The surface that this binder covers on nitrogen regulatory protein P-II from Sediminispirochaeta is helical, with a patch of nonpolar side chains set among acidic and basic ones. The binder is an 85-residue helical minibinder.

Target sequence: MIEMNIIANQSIEEDIIEVLEARGFRDNFSLFSPLFGRGRHGRREASAIWPEKNVMFYIVMEDDQIDVLVADLKMLKEKFEQEGIRCYVKRDISRLL

Starting binder sequence: DIDSFPGMNAEERQRFAEYLLNNPRAAREVMRLLPGNEGFHRNVREFREAKAAGDEKRADRAAFFVLLYIHMRVQEERAARAAAQ

Folding the sequences together gives this model.
Amino acid sequence: MIEMNIIANQSIEEDIIEVLEARGFRDNFSLFSPLFGRGRHGRREASAIWPEKNVMFYIVMEDDQIDVLVADLKMLKEKFEQEGIRCYVKRDISRLL
Amino acid sequence: DIDSFPGMNAEERQRFAEYLLNNPRAAREVMRLLPGNEGFHRNVREFREAKAAGDEKRADRAAFFVLLYIHMRVQEERAARAAAQ
Repeated sequence: MIEMNIIANQSIEEDIIEVLEARGFRDNFSLFSPLFGRGRHGRREASAIWPEKNVMFYIVMEDDQIDVLVADLKMLKEKFEQEGIRCYVKRDISRLL
Repeated sequence: DIDSFPGMNAEERQRFAEYLLNNPRAAREVMRLLPGNEGFHRNVREFREAKAAGDEKRADRAAFFVLLYIHMRVQEERAARAAAQ
């Protein structure tokens, strides 16, 4: 099994949900919102007063589901390059309960 | 050509979505691929509403997902055909 974490700007939360639902991940992800993050050190106007709000999606899936979902997320990333989407995976996990 | 979808920009996506939804033969094939798909039909309505309102961002988002649903179904049918041989 694979554990996937998607971290993105809160402004694209619903776009990521649509991709997940289209691929059949309707009720099998967890959403952590809001997350407060720092994208860039040294932004004088915004970073100290109005930190960027992110979201994180936590999804566990079978190994054969990852390639199609990553391709879809790459298309979203190209569309939302300034907002940013990061995707991290950990492989070889097991569900114990 | 739906295979070109991943490389399309916003203008290209909207033009292609309009073609697929408004050309009678293409629209019939799309409806055969996506019968009763709620996400697809929601995005078709959103695309038409956004175009009528002149809302470029909404129209692009809706076109993206219209094409994504179609692209997914075409890929699934091709994979099913290949597996049957």

All structures here are predicted, and every change in binding is computed from them rather than measured. Each mutant makes one substitution in the current lead, the best binder so far.

## Mutant 1: M72Y

M72Y replaces Met72, in the binder's fifth helix, which rests against the target's Ala22 and Arg23. The mutant is predicted to associate far less readily than the current lead, here the starting design. No reliable bound arrangement emerges, perhaps because a rigid ring cannot fit where flexible methionine does.

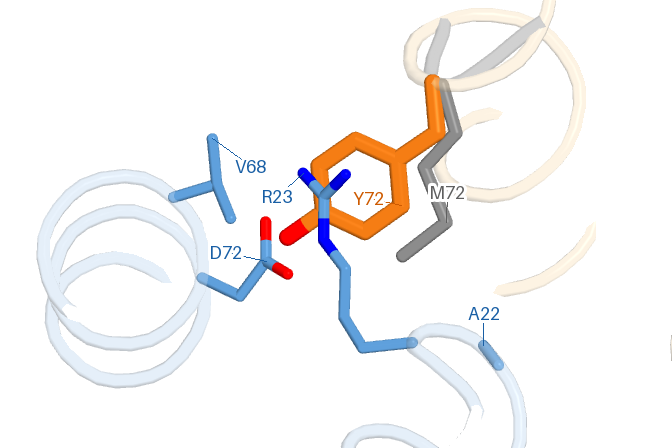
M72Y overlaid on the earlier pose, with the old side chain gray, the new one orange, and target Ala22, Arg23, Val68 and Asp72 blue. Only one of the repeated predictions is pictured each time, with dashes for its possible hydrogen bonds; the text follows the consensus of the predictions, so the two can differ.

## Mutant 2: M72E

M72E puts a negative charge in place of the same methionine, beside target Ala22 and Arg23. In silico, this should lower affinity sharply. The binder's placement becomes uncertain. Although glutamate might pair with the arginine, the cost of stripping water from its charge probably outweighs any gain.

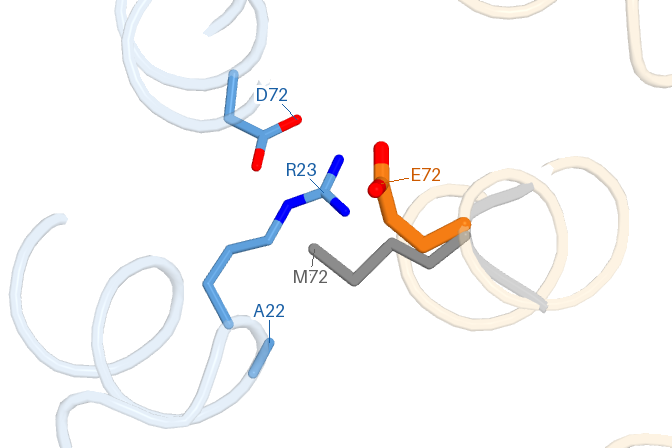
M72E overlaid on the earlier pose, with target Ala22, Arg23 and Asp72.

## Mutant 3: Y69L

Y69L removes a fifth-helix tyrosine that hydrogen-bonds to target Glu18 and lies against target Ala22. Compared with the current lead, the mutant shows a large loss of predicted affinity. Its contacts cannot be assigned with confidence, but leucine has neither the hydroxyl nor the reach of tyrosine, and either may be missed.

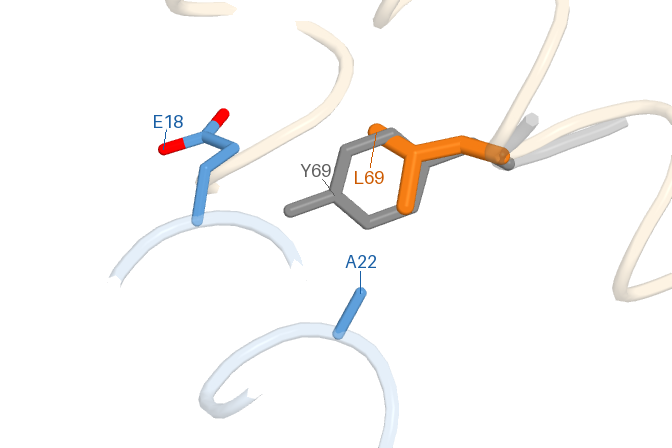
Y69L with target Glu18 and Ala22.

## Mutant 4: N43S

N43S shortens Asn43, in the binder's fourth helix, another hydrogen-bond donor to target Glu18. The computed change in binding is a steep decrease. No convincing complex is found. Serine can also donate a hydrogen bond, but may be too short to make this one.

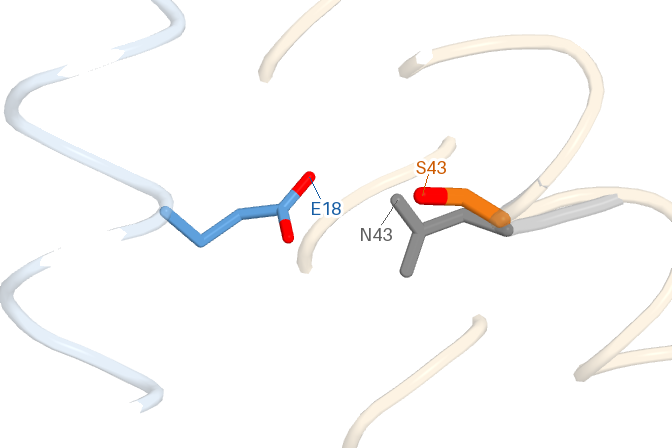
N43S overlaid on the earlier pose, with target Glu18.

## Mutant 5: L68E

L68E changes a fifth-helix leucine that only grazes target Val19, Asp72 and Met75. If the binder acquires it, the complex is expected to be far less stable. The mutant has no well-defined placement, plausibly because its carboxylate would face two nonpolar side chains and a like charge.

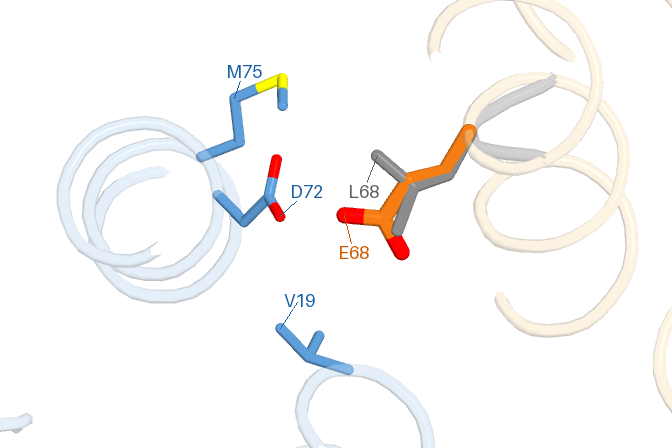
L68E overlaid on the earlier pose, with target Val19, Asp72 and Met75.

## Mutant 6: R61L

R61L replaces a fifth-helix arginine that leans on target Asp15 and forms salt bridges with both it and target Glu18. The modelled mutant associates much less readily than the current lead. Its binding mode is unresolved, but leucine cannot form salt bridges and probably leaves this acidic patch short of a partner.

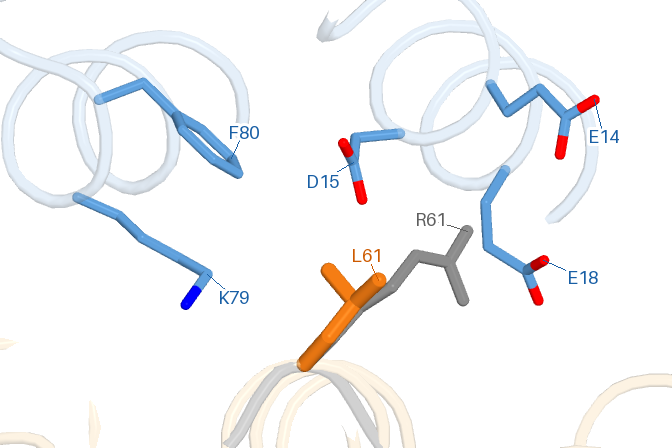
R61L overlaid on the earlier pose, with target residues including Glu14, Asp15 and Glu18.

## Mutant 7: D60E

D60E lengthens Asp60, in the binder's fifth helix, which forms a salt bridge with target Lys79. By computation, this should raise affinity, and the mutant becomes the current lead. Glutamate keeps the same bridge, so the contacts alone do not explain the gain. Its extra methylene may let the charges meet with less strain.

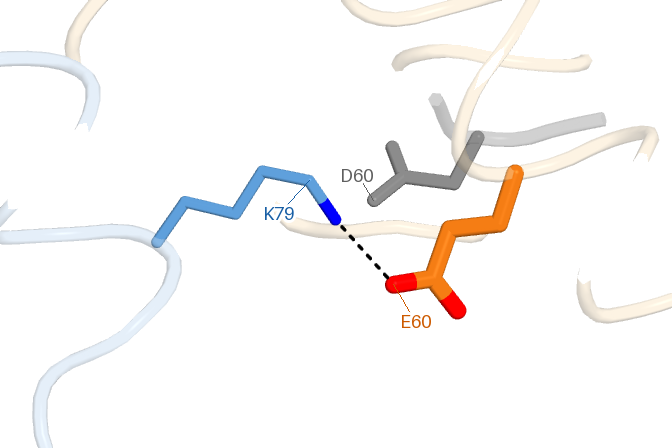
D60E with target Lys79.

## Mutant 8: E76D

E76D shortens a glutamate farther along the fifth helix that has no lasting contact with the target. Relative to the current lead, the mutant gains predicted affinity, and E76D is carried forward with D60E.

The binder's new Asp76 forms a salt bridge with target Arg23. Elsewhere, binder Tyr69, His71 and Met72 gain packing against target Glu18, Met75 and Asp72, respectively. The shorter acid may allow the whole helix to settle closer.

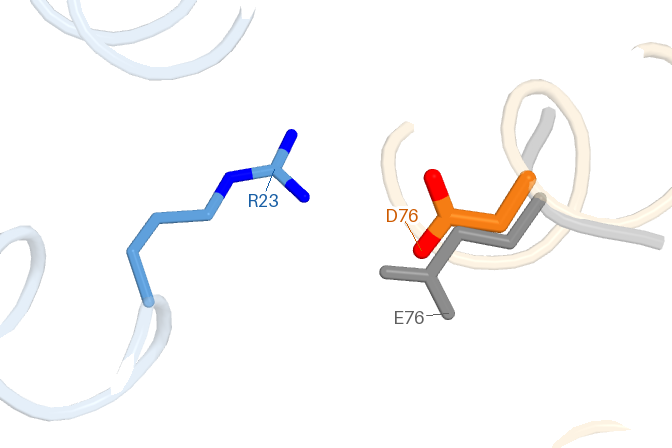
E76D with target Arg23.

## Mutant 9: F64E

F64E replaces a fifth-helix phenylalanine nestled against target Met75, Leu76 and Lys79. The predicted effect is a large decrease in binding. No dependable pose remains. A possible charge pair with the lysine seems a poor exchange for a ring that covers nonpolar surface.

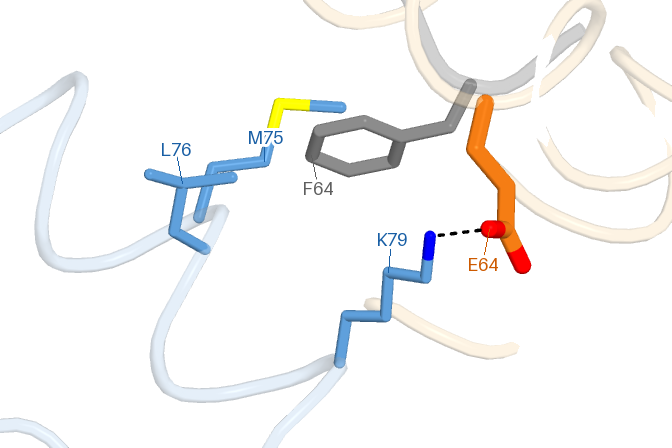
F64E with target Met75, Leu76 and Lys79.

## Mutant 10: L68F

L68F enlarges binder Leu68, which in the current lead rests on target Met75. With this substitution, the complex is expected to be far more stable, and the mutant becomes the current lead.

The ring spans target Val19, Asp72 and Met75. Binder Pro6 also picks up contact with target Met75, while binder Met72 loses its contact with target Asp72. Phenylalanine probably fills space that leucine leaves open, burying more nonpolar surface, a reading that also fits the result for L68E.

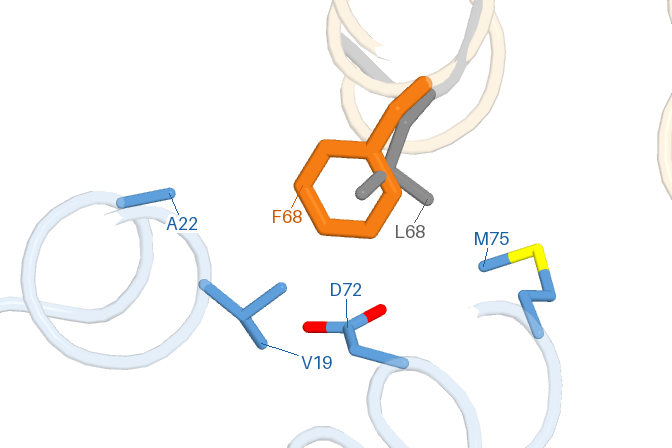
L68F with target Val19, Ala22, Asp72 and Met75.

## Mutant 11: A10L

A10L adds bulk at a second-helix alanine that has no consistent partner on the target. The mutant is predicted to associate about as readily as the current lead and is not kept. Leucine finds no partner either, so its added surface presumably contributes nothing to the interface.

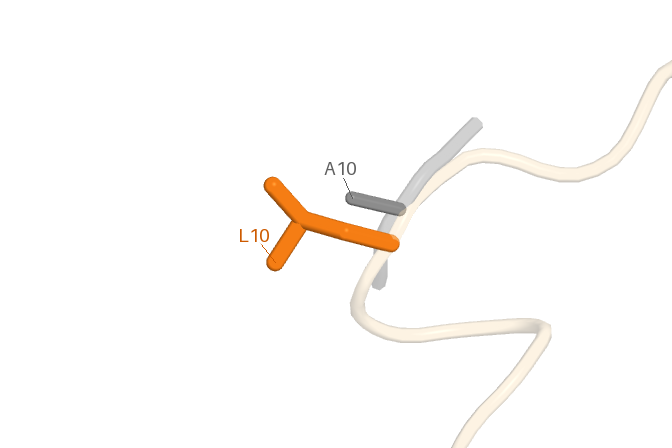
A10L, with no target residue close enough to draw.

## Mutant 12: R61Q

R61Q puts a neutral, polar side chain in place of the arginine that bridges target Asp15 and Glu18. In silico, affinity should fall greatly. Glutamine hydrogen-bonds to target Asp15, but both salt bridges are gone. Taken with R61L, this suggests that the site needs the charge and reach of arginine, and that polarity alone is insufficient.

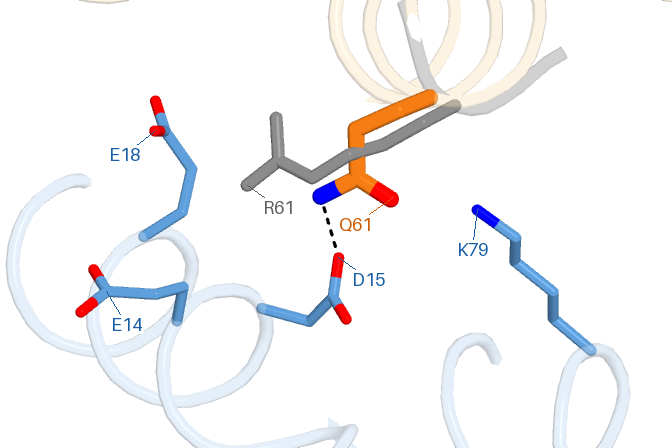
R61Q with target Glu14, Asp15, Glu18 and Lys79.

## Mutant 13: P35E

P35E changes a proline in a binder loop with no persistent target contact. Compared with the current lead, the mutant shows essentially no change in computed affinity and is set aside. Glutamate does not engage the target either, which probably explains the indifference.

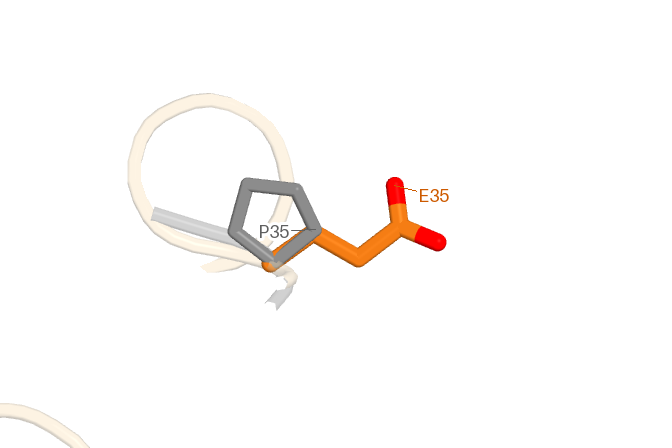
P35E, with no target residue near enough to show.

## Mutant 14: F64S

F64S trades the ring lying on target Met75, Leu76 and Lys79 for a small polar side chain. The modelled change in binding is a large decrease, and the binder cannot be placed reliably. Since neutral serine and charged glutamate both fare badly, loss of the ring's packing is the likely common cause.

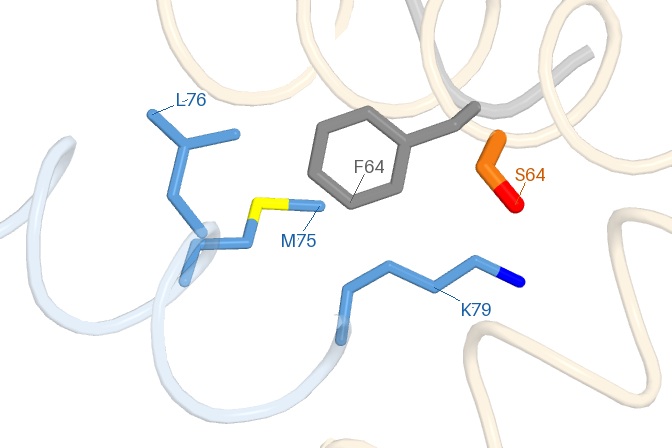
F64S with target Met75, Leu76 and Lys79.

## Mutant 15: V30I

V30I adds one carbon to a third-helix valine that makes no sustained contact with the target. Assuming this substitution, the predicted complex is about as stable as before, and the current lead stands. Isoleucine likewise stays out of the interface, where so conservative a change seems easily absorbed.

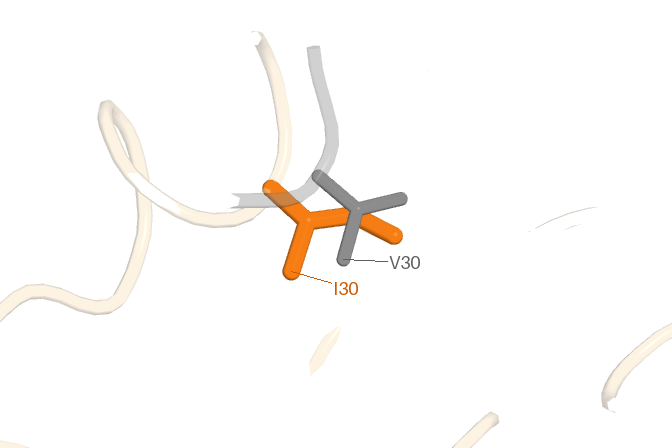
V30I, with no target residue within drawing distance.

## Mutant 16: P6Y

P6Y replaces Pro6, in the binder's first helix, which touches target Met75. The mutant is expected to associate less readily than the current lead. Tyrosine keeps that contact and adds target Glu78, so the contacts do not account for the loss. Proline's rigid backbone may help to shape this end of the binder.

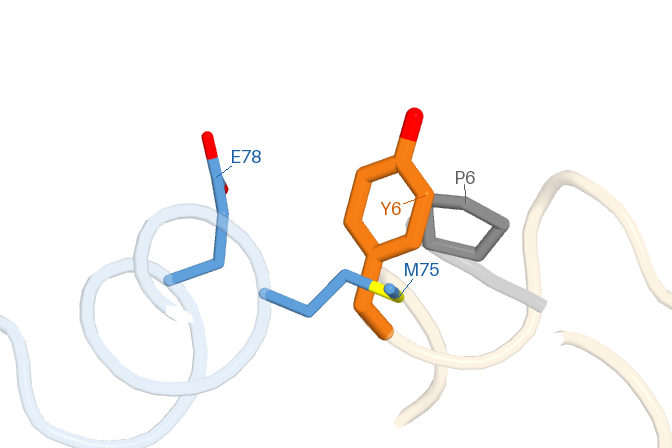
P6Y with target Met75 and Glu78.

## Mutant 17: F68R

F68R puts arginine in place of the ring that covers target Val19, Asp72 and Met75. By computation, this should lower affinity severely. No trustworthy pose results, despite the chance of pairing with the aspartate. As with L68E, a charge appears ill suited to this largely nonpolar site.

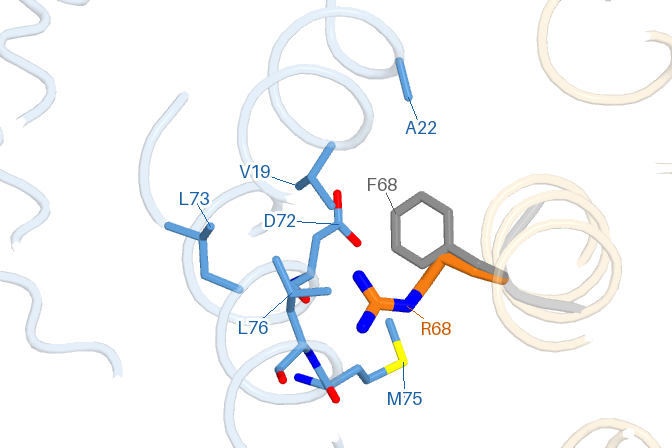
F68R overlaid on the earlier pose, with target residues including Val19, Asp72 and Met75.

## The resulting design

The best design overall is mutant 10, which combines D60E, E76D and L68F. It is predicted to bind far better than the starting design, and its interface is modelled with confidence.

Final binder sequence: DIDSFPGMNAEERQRFAEYLLNNPRAAREVMRLLPGNEGFHRNVREFREAKAAGDEKRAERAAFFVLFYIHMRVQDERAARAAAQ

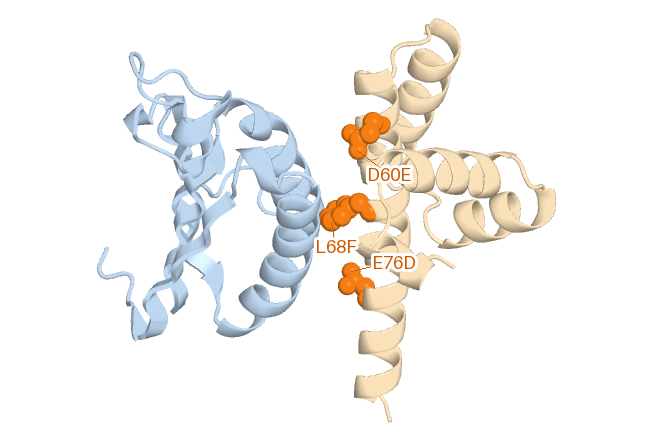
The whole final complex, with the target pale blue, the binder pale orange, and the side chains from D60E, E76D and L68F as orange spheres.

The predictions favor a binder whose fifth helix lays an aromatic core across the target's nonpolar patch. Phenylalanines at binder positions 64 and 68 together cover target Val19, Met75 and Leu76. Beside them, flexible methionine suits position 72, against target Ala22 and Arg23, and proline is preferred to tyrosine at position 6.

Around this core, they favor polar partners of the proper charge and length. Binder Arg61 bridges target Asp15 and Glu18, and binder Asn43 and Tyr69 donate hydrogen bonds to that same glutamate. Binder Arg42 pairs with it too, although no mutant tests its importance. The target's Lys79 and Arg23 are each met by an acid, preferably glutamate at binder position 60 and aspartate at 76, respectively.

The predictions argue against charge at binder position 68, a small polar or acidic residue at 64, tyrosine or glutamate at 72, a neutral residue at 61, and shorter side chains at 43 or 69. The substitutions tried outside the interface, at positions 10, 30 and 35, offer no computed advantage.